The target is Sterile alpha motif domain containing 13: MLTVDMENKENGSLDVKNSVENGRPPDPADWAVTDVVNYFRTAGFEEQANAFQEQEIDGKSLLLMTRNDVLTGLSLKLGPALKIYEYHVKPLQTQHLKNNSL

The starting design is an 80-residue minibinder: SSEEEARELAREVARSMIQAILDRGFKINRVIGPLESVAASPDVSRSLARMARSLAERLNRVLDSYDGPLAYLKAVANSQ

This is the structural model for those sequences.
């Protein structure tokens, strides 16, 4: 599940004790490329996660990707790419913007 | 030249067709999710769950069928 990896990624900082999980998307802003790849592998997109490794997509890059970057820029099949964008990239980006708005 | 104009037109058409396919893909994918939820729901009949699963599988195959055309259109859109 997506939320399980969040607590591991936060290493030693549990100041957000229970906000870390649950149904809320994590914040990828400080993710390294390996963290991004592991996120998508754990989400069931093991084959597609290789594309993020190959393009060296870290968390900041993930937050900047457009819809077309995901759908056509990673050499992914359309079906998986649509799911990756709608269920993961877009929610991660949306939650990040909410976390950084006052 | 008219040849350069034709090549640029082909690129523009290819880009337009790519966007149309992506837009259709989003609409199809948004139907698949609810169908999969119905298929997995304990609150619906087994017949309805099976029909929902079958339709979701067929719609996923429609999405798969776009991969060839998209690859071709990307090649045209990026051609010299």
């Amino acid at each position: 599940m997506l939320t399980v990896d969040m607590e591991n990624k936060e290493n030693g900082s549990l100041d957000v004790k229970n906000s870390v999980e649950n149904g809320r998307p994590p914040d990828p802003a400080d993710w390294a490329v390996t963290d991004v790849v592991n996120y998508f592998r754990t989400a069931g997109f093991e084959e597609q996660a290789n594309a993020f490794q190959e393009q060296e997509i870290d968390g900041k890059s993930l937050l900047l990707m457009t819809r077309n970057d995901v759908l056509t820029g990673l050499s992914l099949k359309l079906g998986p790419a649509l799911k990756i964008y709608e269920y993961h990239v877009k929610p991660l980006q949306t939650q990040h913007l909410k976390n950084n708005s006052l | 030249s008219s040849e350069e104009e034709a090549r640029e037109l082909a690129r523009e058409v290819a880009r337009s067709m790519i966007q149309a396919i992506l837009d259709r893909g989003f609409k199809i994918n948004r139907v698949i999710g609810p169908l999969e939820s119905v298929a997995a729901s304990p609150d619906v009949s087994r017949s309805l769950a099976r029909m929902a699963r079958s339709l979701a599988e067929r719609l996923n195959r429609v999405l798969d069928s776009y991969d060839g055309p998209l690859a071709y259109l990307k090649a045209v859109a990026n051609s010299q």

The site is mostly helical. Target residues Leu71, Leu78, Leu82 and Tyr85 offer a hydrophobic surface, accompanied by the positive charges of Arg67, Lys77 and Lys83 and the negative charge of Glu86. The binder meets it with two helices, the first contributing positions 19 to 30 and the second positions 63 to 74.

Structures and outcomes here are computed rather than measured, with each change's effect inferred from the predicted interface. Every step alters the binder that is the running best, initially the starting design.

Q: Arg30, on the binder's first helix, forms a salt bridge with target Glu86 and sits near the like-charged Lys90. Would R30M hurt binding?

A: Yes, it's predicted to hurt. Methionine finds no steady contact, and binder Phe26 also loses touch with Glu86. Binder Gln19 gains a hydrogen bond to target Asn68, but the lost salt bridge seems to matter more.

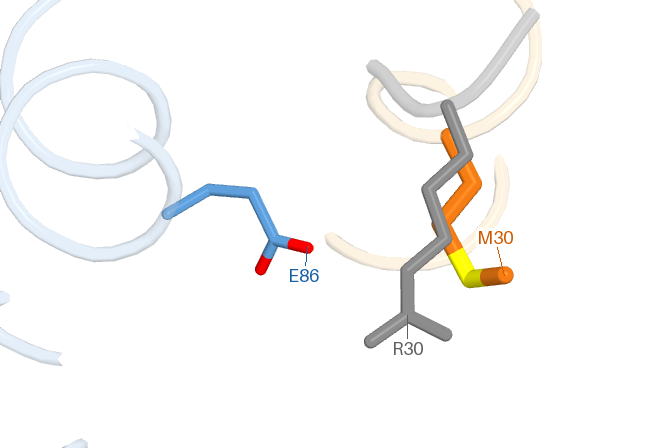
R30M beside target Glu86, with the old side chain in gray, the new one in orange and the target's residues in blue. Throughout, dashed lines are the polar contacts of just the one model drawn; a bond that most other predictions lack is treated as absent in the text.

Q: Lys74, on the second helix, hydrogen-bonds to the backbone of target Thr72. Does K74Y raise, lower or preserve binding?

A: It lowers predicted binding sharply, and the binder can no longer be placed reliably. A rigid ring probably cannot reproduce the bond made by lysine's flexible tip.

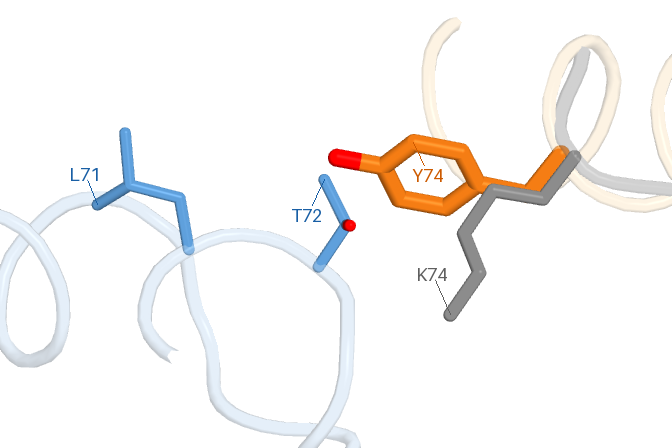
K74Y overlaid on the earlier pose, near target Leu71 and Thr72.

Q: Binder Asn60 grazes target Lys83, Asp67 rests against Lys77 and hydrogen-bonds to the Leu78 backbone, and Leu70 touches Leu78. Is the binder worse after N60L, D67F and L70Y?

A: Yes, it's predicted to bind far worse, with no dependable arrangement. Phenylalanine cannot keep the backbone bond, and two new rings may crowd target Leu78, though the changes aren't tested separately.

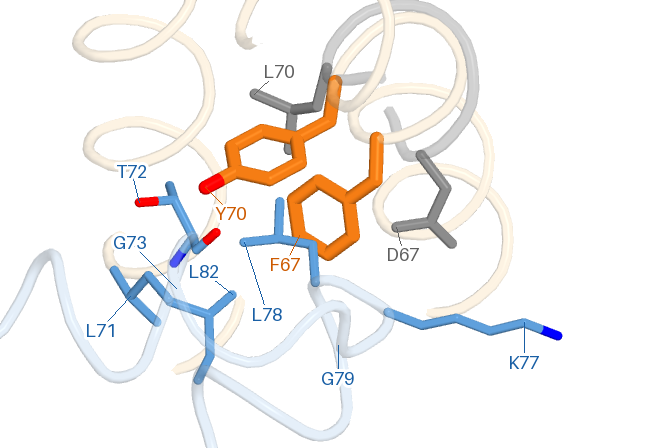
D67F and L70Y overlaid on the earlier pose, around target Lys77, Leu78 and Gly79.

Q: Binder Leu22 touches target Leu71 and Thr72, Asp23 pairs with Arg67, and Phe26 nestles among Arg67, Leu71, Leu82, Tyr85 and Glu86. Would L22A, D23N and F26E hurt?

A: Yes, binding is expected to weaken. Ala22 hardly reaches the target, and Asn23 trades the salt bridge for a hydrogen bond. Glu26 pairs with target Arg67 and touches Leu82, but lies near the negative Glu86. Lost hydrophobic contact and charge repulsion may both contribute.

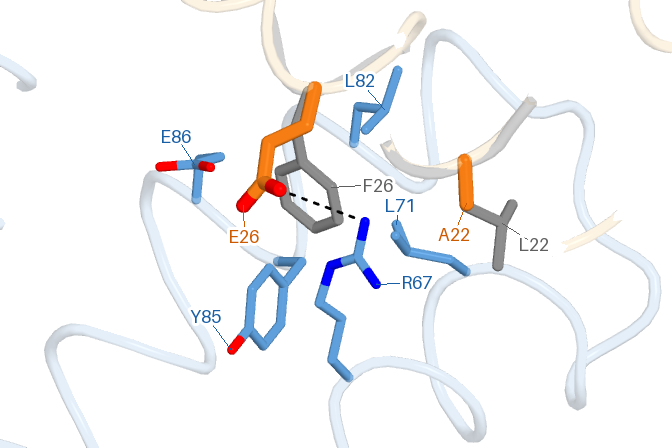
F26E and L22A near target Arg67, Leu71, Leu82 and Glu86, with the old binder overlaid on the new pose.

Q: Leu63, on the second helix, sits against target Gly79 and Leu82. Does L63P raise, lower or preserve binding?

A: It lowers it greatly in the prediction, leaving the binder's position uncertain. Proline lacks the backbone hydrogen that a helix relies on, so it likely distorts the helix while also removing a hydrophobic contact.

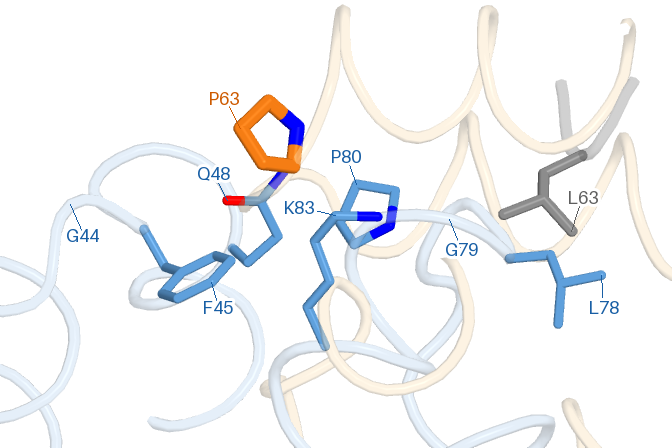
L63P overlaid on the earlier pose, near target Leu78, Gly79 and Pro80.

Q: Binder Phe26 lies among target Arg67, Leu71, Leu82, Tyr85 and Glu86. Is the binder worse than the running best after F26M alone?

A: No, it's predicted to bind better, and F26M joins the running best. Methionine keeps all those neighbours except Leu71. The contacts alone don't explain the gain, but a flexible hydrophobic chain may fit more comfortably than a rigid ring.

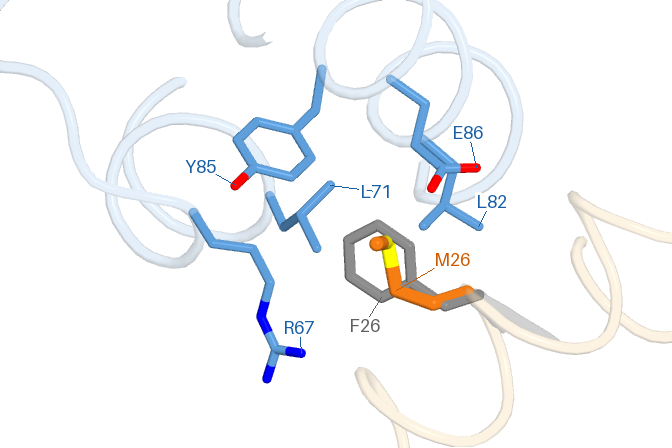
F26M among target Arg67, Leu71, Leu82, Tyr85 and Glu86.

Q: Binder Arg30 still leans on target Glu86 and pairs with its charge. Would R30Q hurt?

A: Yes, it's predicted to hurt badly, and no trustworthy complex emerges. Glutamine, like methionine earlier, is neutral, which suggests that this position needs the positive charge.

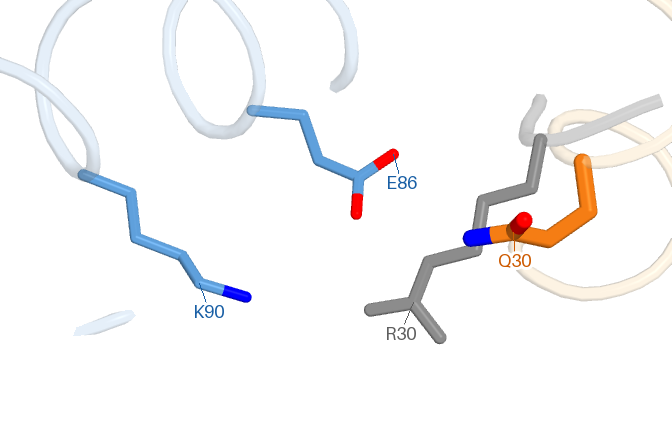
R30Q overlaid on the earlier pose, beside target Glu86 and Lys90.

Q: Binder Asp67 touches target Lys77 and hydrogen-bonds to the Leu78 backbone. Does D67E raise, lower or preserve binding?

A: It lowers predicted binding. Glu67 keeps the hydrogen bond but loses Lys77, and binder Leu63 loses target Gly79. A new salt bridge from binder Glu36 to target Lys83 doesn't compensate. Since the charge is unchanged, the extra length is the likely problem.

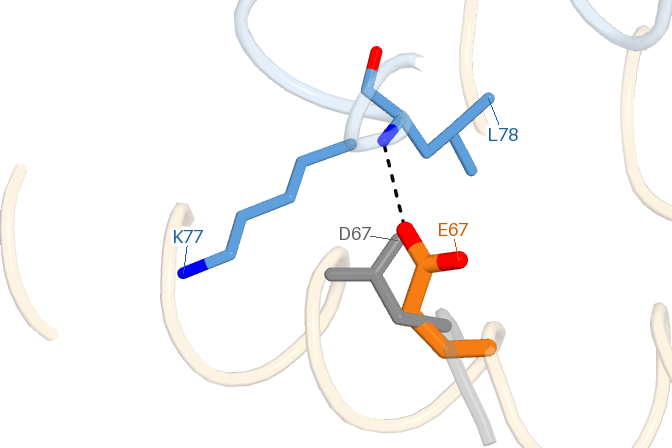
D67E beside target Lys77 and Leu78.

Q: Binder Leu22 contacts target Leu71 and Thr72, Asp23 pairs with Arg67, and Tyr66 covers Leu78. Is the binder worse after L22Q, D23P and Y66M?

A: Yes, far worse by prediction, with no clear docking position. A proline inside the first helix and a polar group facing target Leu71 are both plausible causes, while Met66's part is unknown.

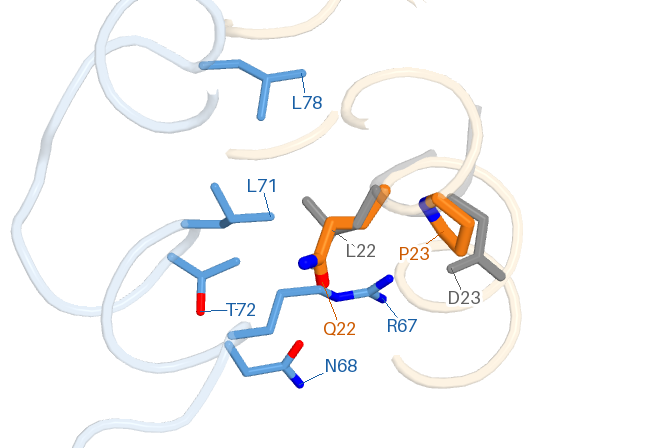
L22Q and D23P overlaid on the earlier pose, near target Arg67, Leu71 and Thr72.

Q: Binder Gln19 now hydrogen-bonds to target Arg67 and Asn68, while Lys74 lies against Thr72 and bonds to its backbone. Would Q19E and K74F hurt?

A: Yes, the predicted loss is large. Glu19 forms a salt bridge with Arg67 and keeps Asn68. Phe74 touches Thr72 without the hydrogen bond, and binder Arg30 fits less closely against target Glu86. Given the K74Y result, suspicion falls on the ring at 74.

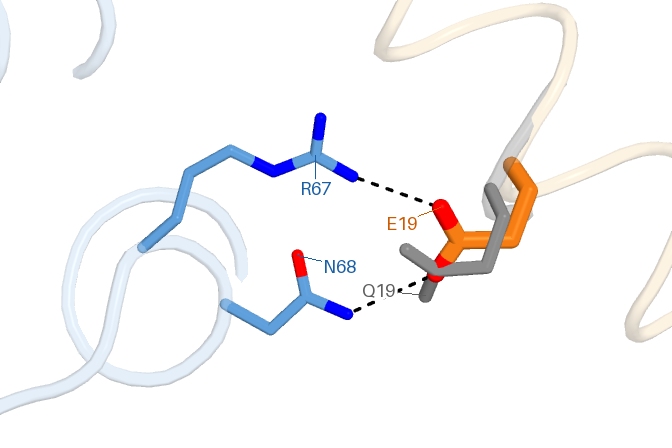
Q19E beside target Arg67 and Asn68.

Q: Binder Leu22 meets target Leu71 and Thr72, Arg30 pairs with Glu86, and Leu63 meets Gly79 and Leu82. Do L22T, R30Y and L63H raise, lower or preserve binding?

A: They lower computed binding steeply, and the new contacts are too uncertain to read. Replacing two leucines with more polar residues while removing a salt bridge probably undermines both helices' hold.

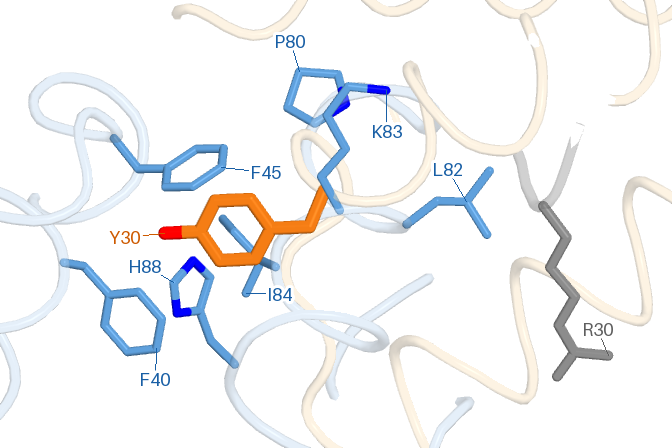
R30Y overlaid on the earlier pose, with target residues including Leu82, Lys83 and Ile84.

Q: Binder Asp23 pairs with target Arg67, and binder Tyr66 and Leu70 both rest on target Leu78. Is the binder worse after D23N, Y66Q and L70Y?

A: Yes, it's expected to bind much worse, and its placement is unresolved. The changes remove a charge pair and may spoil the hydrophobic fit around Leu78, but their shares can't be separated.

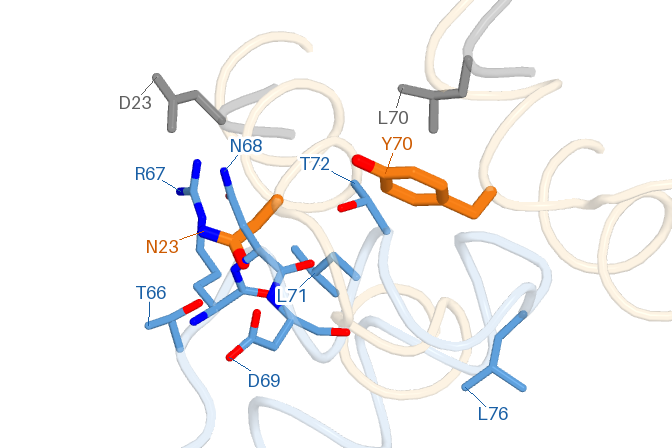
L70Y and D23N overlaid on the earlier pose, near target Arg67, Leu71 and Thr72.

Q: Binder Asp23 and Arg30 form salt bridges with target Arg67 and Glu86, and Gly33 just brushes target Tyr87. Would D23L, R30M and G33S hurt?

A: Yes, they're predicted to hurt a great deal. Ser33 hydrogen-bonds to Tyr87, but Leu23 and Met30 make no lasting contact. Binder Gln19 also loses its bond to Arg67, and Met26 loses target Tyr85 and Glu86. The two salt bridges may help seat the whole helix.

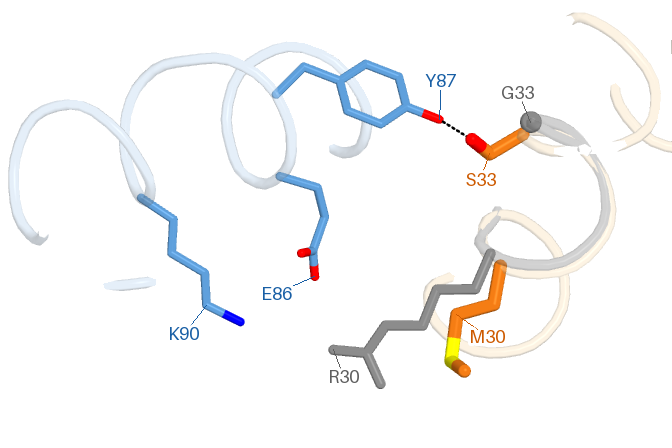
R30M and G33S beside target Glu86, Tyr87 and Lys90.

Q: Pro34, on the first helix, has no steady target contact, and Asn60, on the second, only skims target Lys83. Do P34L and N60D raise, lower or preserve binding?

A: They raise predicted binding, and both enter the running best. Asp60 forms a salt bridge with Lys83, an appealing explanation. Leu34 still makes no steady contact, but removing proline could stabilize the helix, so neither change gets sole credit.

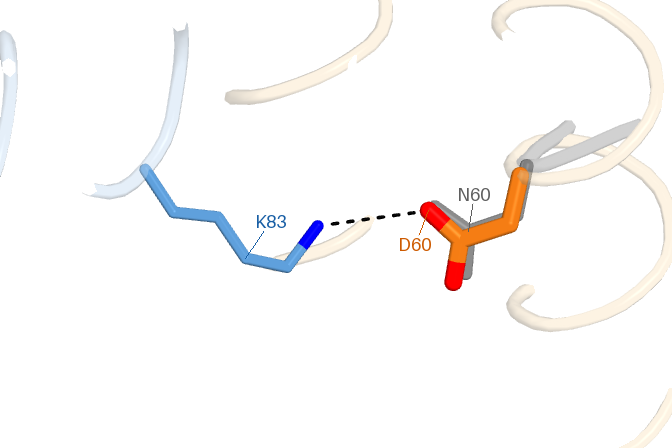
N60D beside target Lys83.

Q: Binder Ile21 lightly touches target Leu78, and Arg30 retains its salt bridge to target Glu86. Is the binder worse after I21T and R30P?

A: Yes, modelled binding is far worse, with no settled arrangement. Proline removes the charge and probably disturbs the helix, while threonine's contribution is unclear.

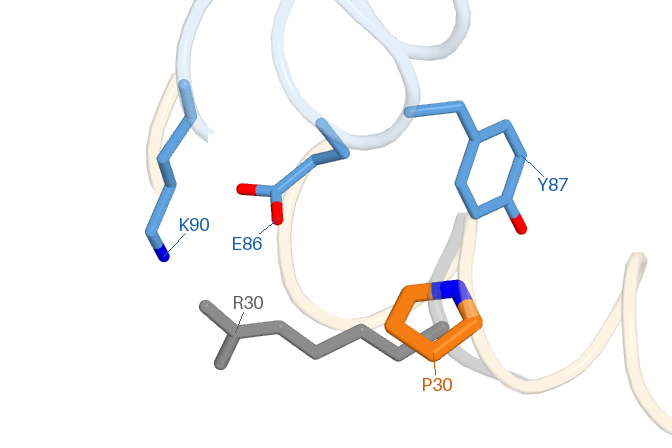
R30P near target Glu86, Tyr87 and Lys90.

Q: Binder Lys74 both touches target Thr72 and hydrogen-bonds to its backbone. Would K74M hurt?

A: Yes, it's predicted to hurt. Methionine keeps the touch but not the bond, and binder Gln19 loses its bond to target Asn68. Because methionine resembles lysine in shape, this points to the value of lysine's charged, hydrogen-bonding tip.

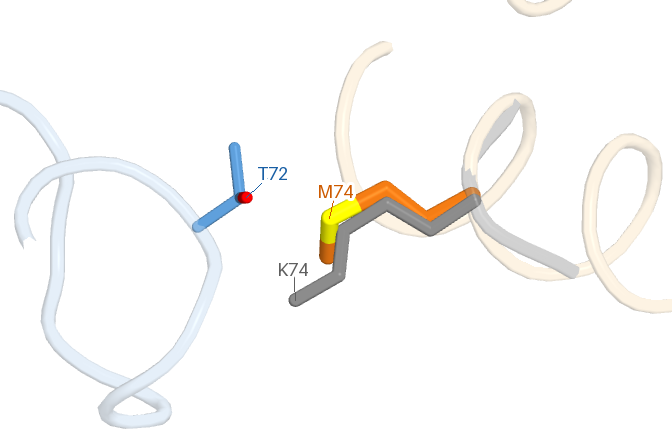
K74M beside target Thr72.

Q: Binder Asp23 pairs with target Arg67, Asn29 touches Leu82, and Asp67 holds Lys77 and the Leu78 backbone. Do D23E, N29F and D67W raise, lower or preserve binding?

A: They lower predicted binding substantially. Glu23 keeps the salt bridge, Phe29 spreads over target Leu82, Lys83, Glu86 and Tyr87, and Trp67 meets Ser75, Leu76 and Lys77. However, the backbone bond disappears, the binder shifts, and its Met26 loses Leu82, Tyr85 and Glu86. The large rings seem to gain contacts at the expense of the existing fit.

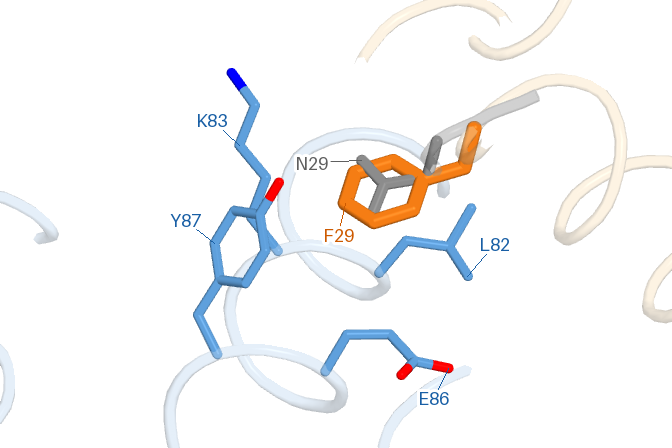
N29F among target Leu82, Lys83, Glu86 and Tyr87.

Q: Binder Gln19 hydrogen-bonds to target Arg67 and Asn68, while Arg46 and Asp64, on the second helix, have no steady target partner. Is the binder worse after Q19E, R46P and D64E?

A: No, it's predicted to bind better, and all three pass into the running best. Glu19 makes a salt bridge with Arg67 and keeps the bond to Asn68. That is the likeliest reason, although Pro46 and Glu64, still without steady contacts, could act indirectly. It also suggests that K74F drove the loss when paired with Q19E.

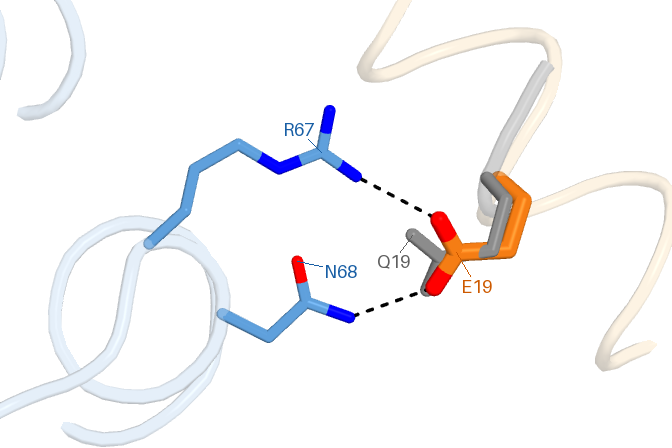
Q19E with target Arg67 and Asn68.

Q: Binder Asn29 touches target Leu82, while Asp67 and Lys74 bond to the target backbone at Leu78 and Thr72. Would N29D, D67S and K74H hurt?

A: Yes, severely by prediction, and the complex becomes uncertain. Shorter side chains may miss both backbone bonds, and Asp29 could repel target Glu86.

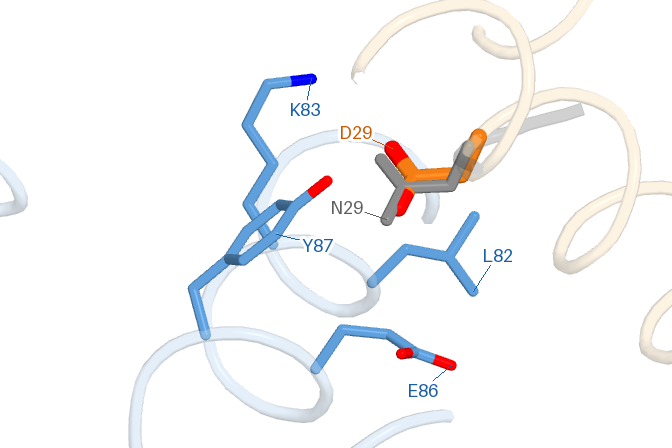
N29D overlaid on the earlier pose, near target Leu82, Lys83, Glu86 and Tyr87.

The best design overall carries Q19E, F26M, P34L, R46P, N60D and D64E. Its interface is confidently modelled, and it is predicted to bind far better than the start.

Its sequence is: SSEEEARELAREVARSMIEAILDRGMKINRVIGLLESVAASPDVSPSLARMARSLAERLDRVLESYDGPLAYLKAVANSQ

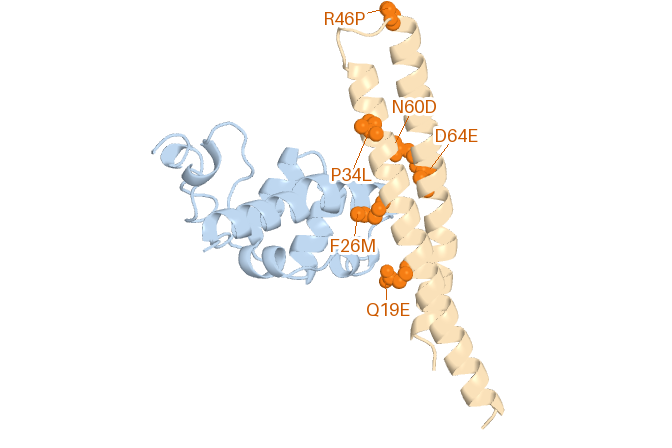
The final complex, with the target pale blue, the binder pale orange and the side chains that differ from the start as orange spheres.

For this target, the predictions favor a hydrophobic centre surrounded by matched charges. In the centre, binder Leu22, Met26, Leu63, Tyr66 and Leu70 cover target Leu71, Leu78, Leu82 and Tyr85, with the small Asn29 alongside. Flexible methionine is preferred to phenylalanine at 26.

Around that centre, they favor acids at binder positions 19 and 23 for target Arg67, an acid at 60 for Lys83, and arginine at 30 for Glu86. The evidence for those acids comes from combined changes. Single changes support Arg30, as well as the short aspartate at 67 and the lysine at 74 that bond to the target's backbone.

The predictions argue against neutralizing these charged positions, making the hydrophobic centre polar, putting bulky rings at 67, 70 or 74, and placing proline in the stretches of helix that meet the target.